The binder covered a mostly helical surface of a DinB family protein from Sphingobacteriaceae, where glycines and an alanine lay among aromatic side chains, bordered by loops and arginines. All structures and binding effects described here were computed, not measured, and may be mistaken.

Target sequence: MHLQIQKIKATRTFLLNLVEGLTIEQLNQIPEGFNNNIIWNLAHLTAAQQSICYKRSGLKPVVQDKYFSPYLPGTKPDSFIDQAEAGTIKTLLLSSLDEFESDYKKGFFKTYTPFVTRYGVAIDTIDDAINFLPYHEGYHTGAIMALKRLVKV

Starting sequence of the 71-residue minibinder: SDFDDFFDFFEEDNEGLKNLTPKQEILVYSLMGFLYFNGDLNPKVFEKILKILFAIFDDEESFEKLYDFFQ

Predicted structure:
Amino acid sequence: MHLQIQKIKATRTFLLNLVEGLTIEQLNQIPEGFNNNIIWNLAHLTAAQQSICYKRSGLKPVVQDKYFSPYLPGTKPDSFIDQAEAGTIKTLLLSSLDEFESDYKKGFFKTYTPFVTRYGVAIDTIDDAINFLPYHEGYHTGAIMALKRLVKV
Amino acid sequence: SDFDDFFDFFEEDNEGLKNLTPKQEILVYSLMGFLYFNGDLNPKVFEKILKILFAIFDDEESFEKLYDFFQ
């Protein structure tokens, strides 16, 4: 059992419970002056993890591209996300981590393309990525908590 | 949750947190989350971070640059 991966899963489980009662309209709402919404932040966690772990290791993401490329850093909501798509985004939050843990145990992450995050953290290996991800997860969890306070009923 | 309780504690003791703009609020929550879920957040560290942020909040140009940097 990888302790950092379990921490990420726990944070995402907390986040899924946090947003459980929100309507599809609330998930899509972009508060005045903002560039994104709650559903974008949820999908972004998956996309960022896939990018940092799979793409940086020379591997293809294990999620469909429609749940990856539109949610990378620098993107923003493009269209309304319906109930079915939101359900898929929520499912992928945990299922993508289960698959990642399996792939990690199989030794699929053999090489890594180093980079420095916008937070100033150098990531040179897959293990560095795993150790960093809980901070990124925490950042966006806090962002979603704030957005939840702002969305209209 | 313990995170909600931690933030509420700071809101009671910090008048500046009660009057944040929406963008200021999301940045504060995001930085708290960044530190909290890894055990790096404590009252003294966060209070110092808030003092720095409040100084930046008074300069709209500097705040917008900081906000955009963390997005």

The starting design, which could not be placed reliably on the target, served as the first lead. A mutant carrying Lys23→Arg, Phe37→Asp and Tyr67→Ser scored below it. Neither had a dependable binding mode, so contacts could not explain the difference.

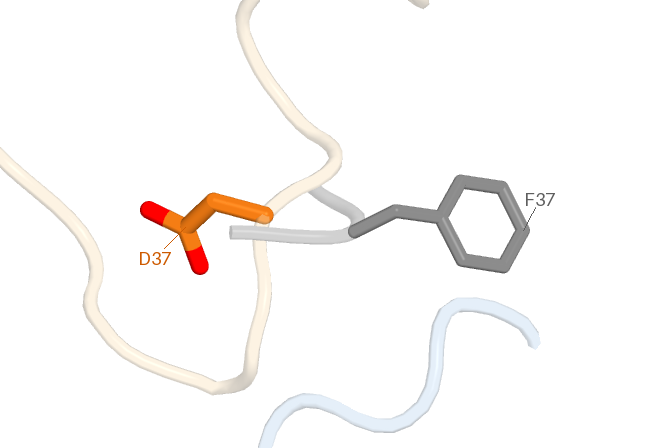
Binder Phe37→Asp, with the old binder laid onto the new pose, the old side chain gray and the new one orange; no target residue (blue in other close-ups) is near enough to be drawn. Each close-up shows one of several predicted models, with close polar atoms joined by dashes; a bond that most other predictions lack is treated as absent in the text.

The replacement Ile26→Arg was predicted to boost binding. The binder now adopted a defined pose, in which Arg26, on its third helix, lay against target Phe34, Ala143 and Ala146 and hydrogen-bonded to target Asn36. A polar side chain may have suited this junction of loop and helix better than a purely hydrophobic one. This mutant became the current lead.

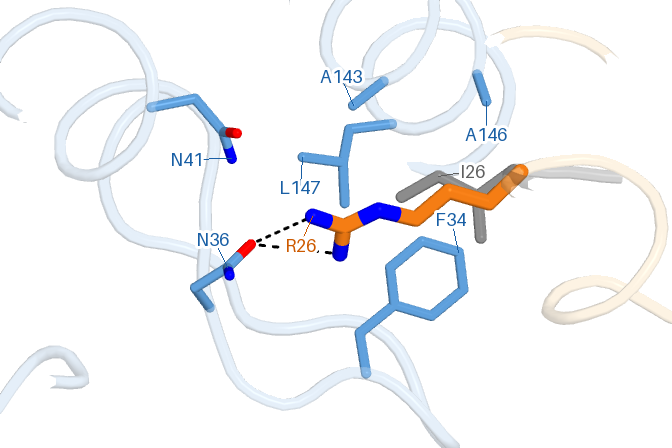
Binder Ile26→Arg beside target Phe34, Asn36, Ala143 and Ala146.

With Phe37→Leu, the binder was predicted to bind far worse than the current lead. The ring, also on helix 3, had covered target Thr11, Phe14, Gly138 and Thr141, whereas the mutant had no reliable pose. Leucine probably lacked the broad, flat face needed over the exposed glycine.

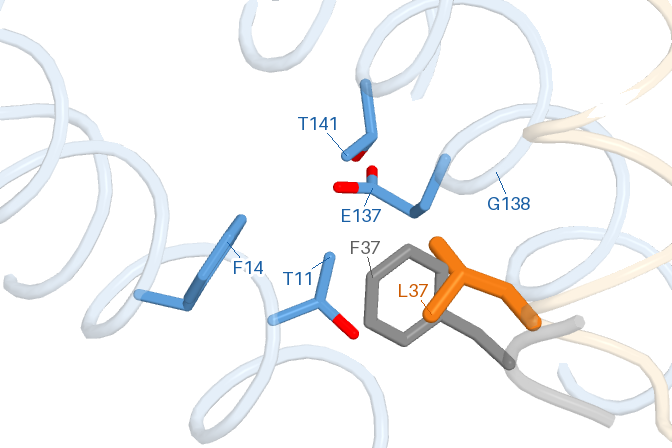
Binder Phe37→Leu with target Thr11, Phe14, Gly138 and Thr141.

Ala55→Ser, in helix 4, left predicted binding essentially unchanged. Neither side chain touched the target consistently, and the replacement was not kept.

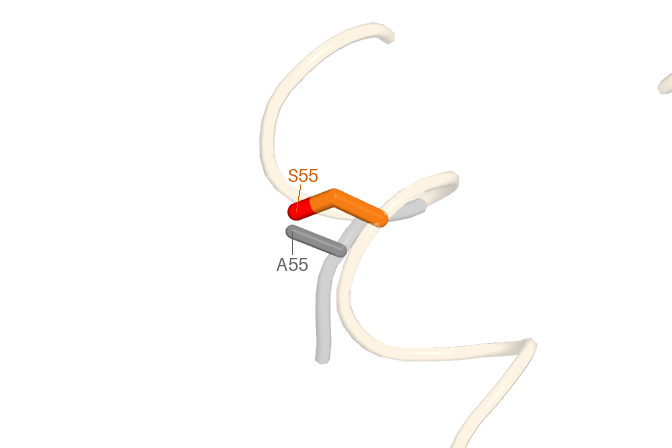
Binder Ala55→Ser, with no target residue close enough to be drawn.

The Tyr29→Phe mutant scored below the current lead. Tyr29, on helix 3, had rested against target Gly142, Met145, Ala146 and Arg149, and removing only its hydroxyl left the placement uncertain. That group may have offered the arginine a polar partner.

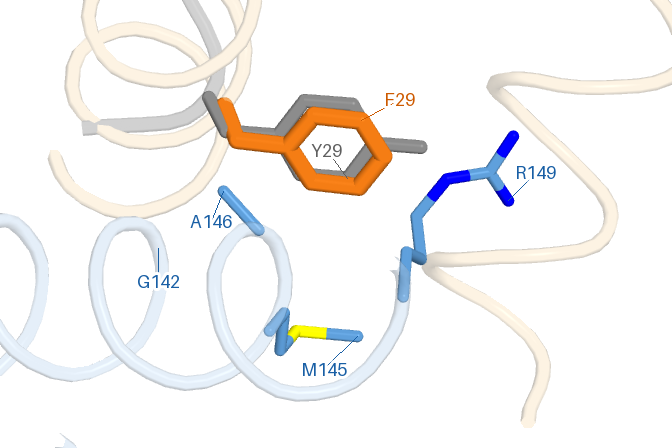
Binder Tyr29→Phe near target Gly142, Met145, Ala146 and Arg149.

Together, Glu25→Lys, Phe34→Ile and Gln71→Tyr were predicted to diminish binding greatly. In the lead, binder Glu25 formed a salt bridge with target Arg149, binder Phe34 nestled among target Tyr119, Tyr135 and Tyr139, and the terminal Gln71 only grazed the surface. No dependable pose remained. Charge reversal and poorer packing among the tyrosines were both plausible causes, but could not be separated.

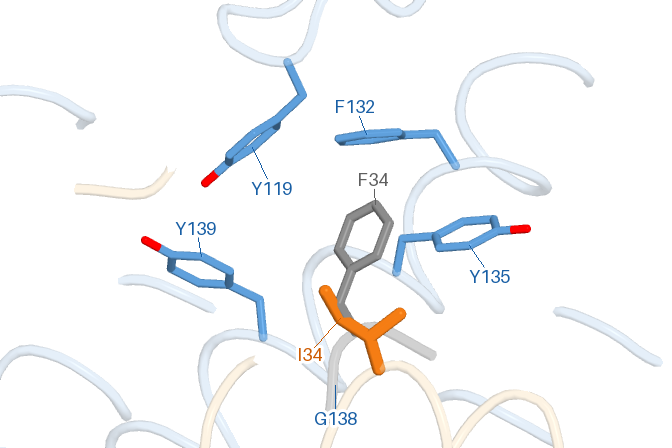
Binder Phe34→Ile among target Tyr119, Tyr135 and Tyr139.

Binder Phe34→Tyr, tested alone, scored far below the current lead. Adding a hydroxyl to the ring that met the target's tyrosine cluster was enough to unsettle the pose, suggesting that the site had little room for it or could not satisfy a buried polar group.

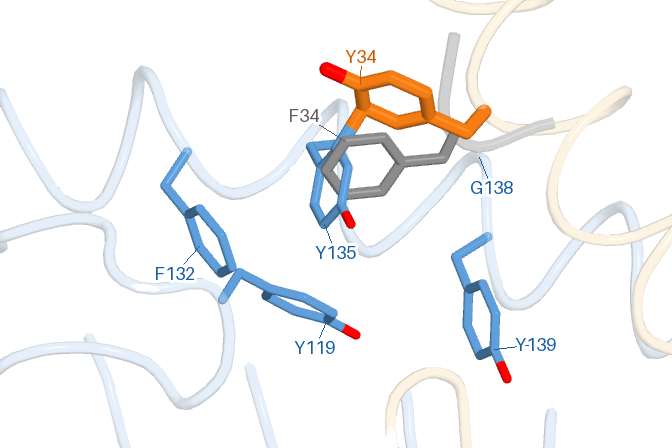
Binder Phe34→Tyr with target Tyr119, Phe132, Tyr135 and Tyr139.

A mutant combining Gly33→Thr, Phe34→Met and Phe70→Val was predicted to bind much worse, and its position on the target was unresolved. Binder Gly33 had lightly brushed target Gly138 and Tyr139, next to binder Phe34 in the tyrosine cluster. Phe70, on binder helix 5, had contacted target Tyr119 and Tyr139, hydrogen-bonding to the latter through its own backbone. Crowding at position 33 or lost aromatic packing may have contributed, but no replacement could be singled out.

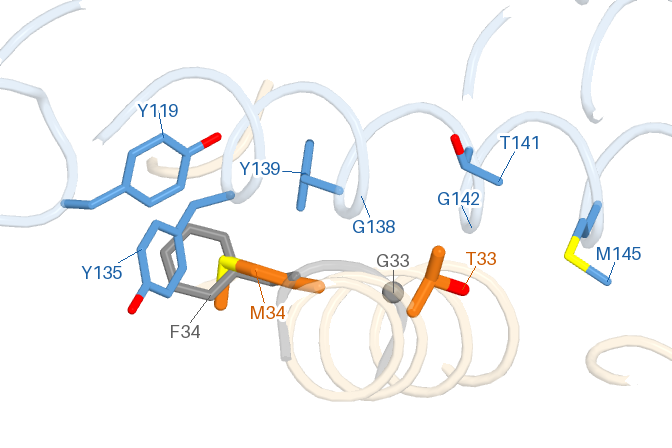
Binder Phe34→Met and Gly33→Thr facing target Tyr119, Tyr135, Gly138 and Tyr139.

Ser30→Lys was predicted to diminish binding sharply. This helix 3 serine had sat against target Tyr139 and hydrogen-bonded to the target backbone at Tyr139 and Ala143. Lysine gave no trustworthy pose, probably because it was too large for so close an approach between helices.

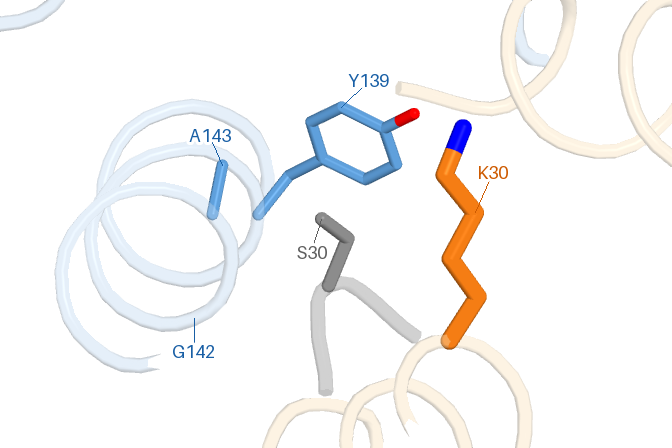
Binder Ser30→Lys, laid onto the earlier design's pose, with target Tyr139, Gly142 and Ala143.

The combination of Phe6→Met, Arg26→Thr and Phe34→Met scored far above the current lead. Position 6, in helix 1, had no persistent target contact before or after. Thr26 retained the packing against target Phe34, Ala143 and Ala146 without the hydrogen bond to Asn36, and Met34 met the same target tyrosines as its predecessor. Binder Leu31 and Phe37 gained contact with target Tyr139 and Met145, respectively. Meanwhile, binder Lys23 and Tyr29 lost their respective packing against target Gly33 and Gly142, and Ser30 lost its bond to the target Tyr139 backbone. Flexible methionine may have let the helix settle differently, although no replacement was isolated. All three were carried forward in the new lead.

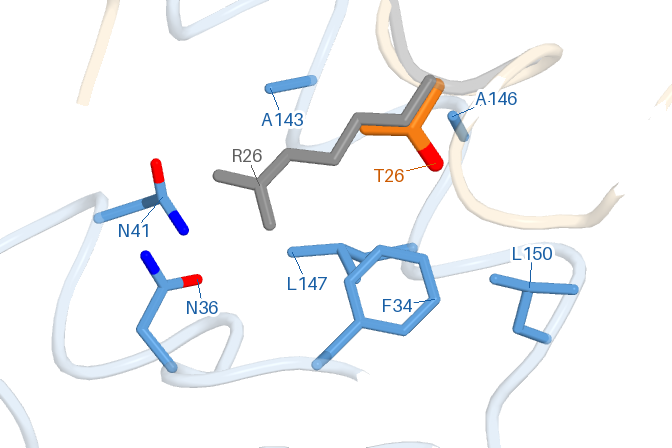
Binder Arg26→Thr beside target Phe34, Asn36, Ala143 and Ala146.

The Met34→Val mutant was predicted to bind far worse than this lead. Valine still touched target Tyr135 and Tyr139 but no longer reached Tyr119, and binder Lys23 lost a hydrogen bond to the backbone of target Gly33. A short, β-branched side chain apparently filled the cluster poorly, consistent with the earlier mutant containing isoleucine here.

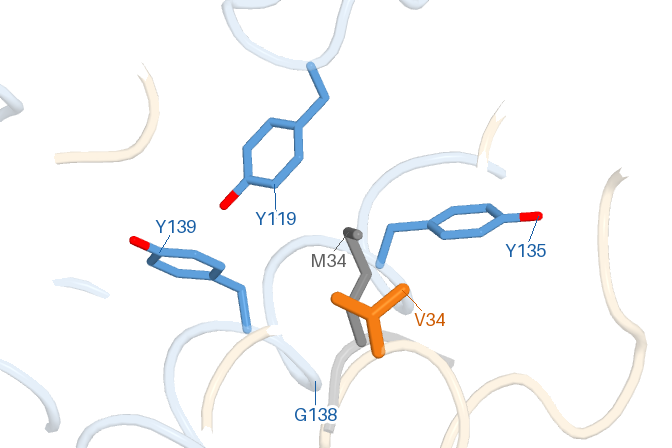
Binder Met34→Val among target Tyr119, Tyr135 and Tyr139.

Asn38→Asp, on helix 3, scored far below the current lead. Asparagine had contacted target Pro134 and Tyr135 and hydrogen-bonded to the Pro134 backbone. Aspartate engaged only Tyr135, forming a hydrogen bond there, and binder Phe37 lost contact with target Met145. The likely difficulty was that a carboxylate cannot donate a hydrogen bond to a backbone carbonyl.

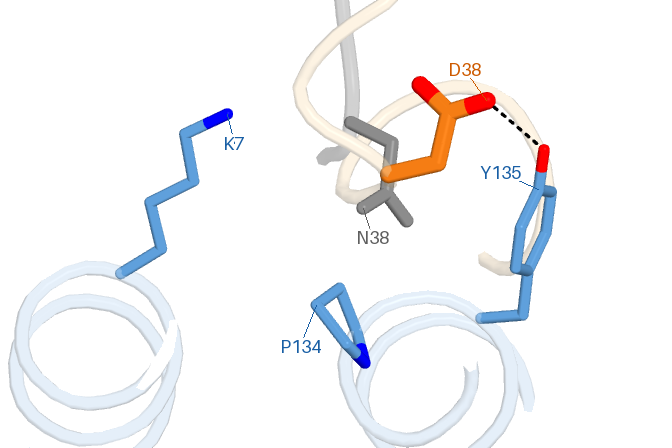
Binder Asn38→Asp near target Lys7, Pro134 and Tyr135.

Introducing Glu25→Ile, Ser30→Val and Phe70→Val was predicted to diminish binding severely. Ile25 touched target Ala146 instead of pairing with Arg149. Val30 contacted target Tyr139 and Ala143 without serine's hydrogen bond. Val70 stopped packing against target Tyr119, although its backbone bonded to that residue and Arg118. Elsewhere, binder Lys23 released target Gly33 and Phe34, and binder Thr26 left target Ala143. New contacts, including a salt bridge from binder Glu11 to target Arg149, evidently did not offset these combined losses.

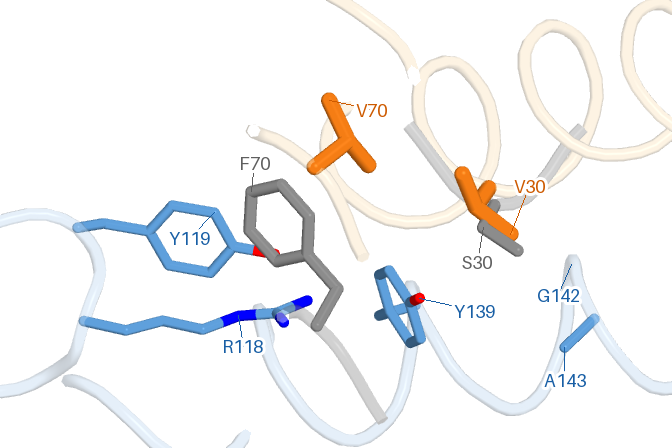
Binder Ser30→Val and Phe70→Val with target Arg118, Tyr119, Tyr139 and Ala143.

A mutant bearing Asn14→Asp, Glu25→Ile and Ser30→Val also scored far below the current lead. Position 14, in a binder loop, made no lasting target contact in either form. Ile25 leaned on target Arg149 but could not pair with its charge, Val30 again lacked the hydrogen bond, and binder Lys23 and Thr26 suffered the same losses. Because Phe70 was intact, suspicion fell on the shared replacements at 25 and 30, without distinguishing between them.

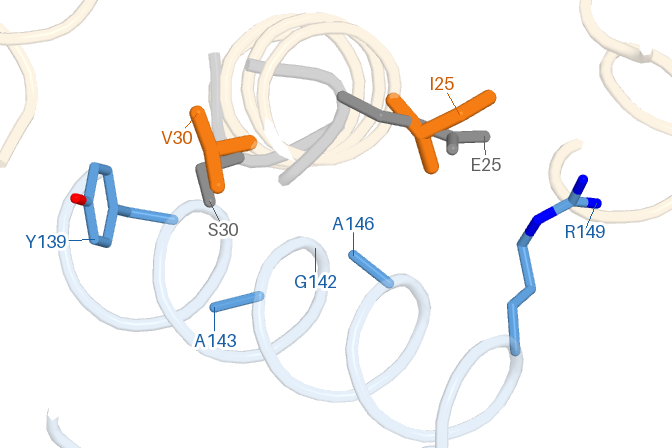
Binder Ser30→Val and Glu25→Ile with target Tyr139, Ala143, Ala146 and Arg149.

With Ser30→Ile alone, the binder was predicted to bind much worse. Serine's fit against target Tyr139 and its bond to the Ala143 backbone gave way to an uncertain pose. Like the lysine and valine mutants, this suggested a need for a small hydrogen-bonding side chain.

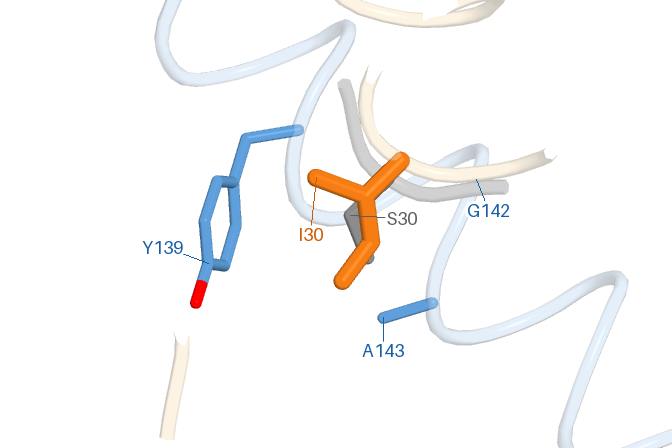
Binder Ser30→Ile facing target Tyr139, Gly142 and Ala143.

Asn38→Gln was predicted to diminish binding greatly. Glutamine stayed against target Pro134 and Tyr135, but its hydrogen bond moved from the backbone of Pro134 to that of target Asn131, and binder Phe37 again lost target Met145. Taken with the aspartate result, this implied that both the amide and its reach mattered.

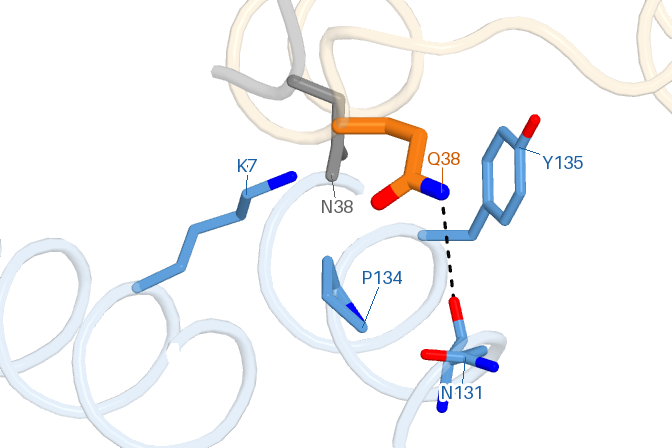
Binder Asn38→Gln near target Asn131, Pro134 and Tyr135.

The best design overall differed from the start by Phe6→Met, Ile26→Thr and Phe34→Met. It scored far above the starting design and had a confidently modelled interface.

Final sequence: SDFDDMFDFFEEDNEGLKNLTPKQETLVYSLMGMLYFNGDLNPKVFEKILKILFAIFDDEESFEKLYDFFQ

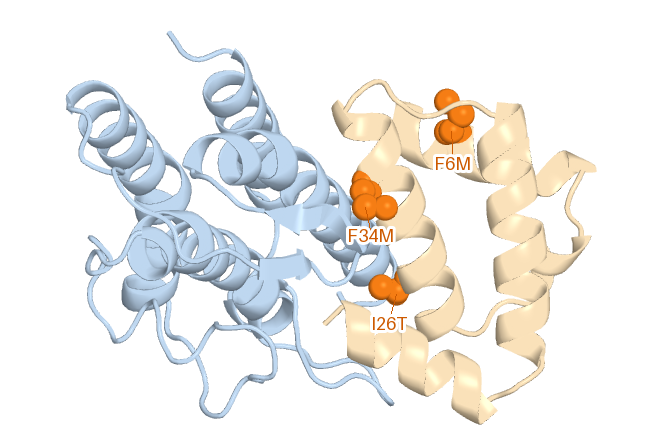
The final complex, with the target pale blue, the binder pale orange and the side chains that differ from the start as orange spheres.

Overall, the predictions favored a binder whose third helix lay close along the target. They preferred a small hydrogen-bonding serine at position 30, methionine at 34 reaching across the tyrosine cluster, a flat phenylalanine at 37, and asparagine at 38 bonded to the target Pro134 backbone. Position 26 suited a polar residue that could also pack, with threonine in the best design. Binder Asp4, Glu25 and Tyr29 supplied charged and hydrogen-bonding partners for target Arg149, while binder Phe70 covered target Tyr119 and Tyr139, although of these binder residues only Tyr29 was tested alone. The predictions disfavored bulk at 30, tyrosine or β-branched residues at 34, leucine at 37, a charged or longer side chain at 38, loss of the hydroxyl at 29 and, less certainly, loss of the negative charge at 25.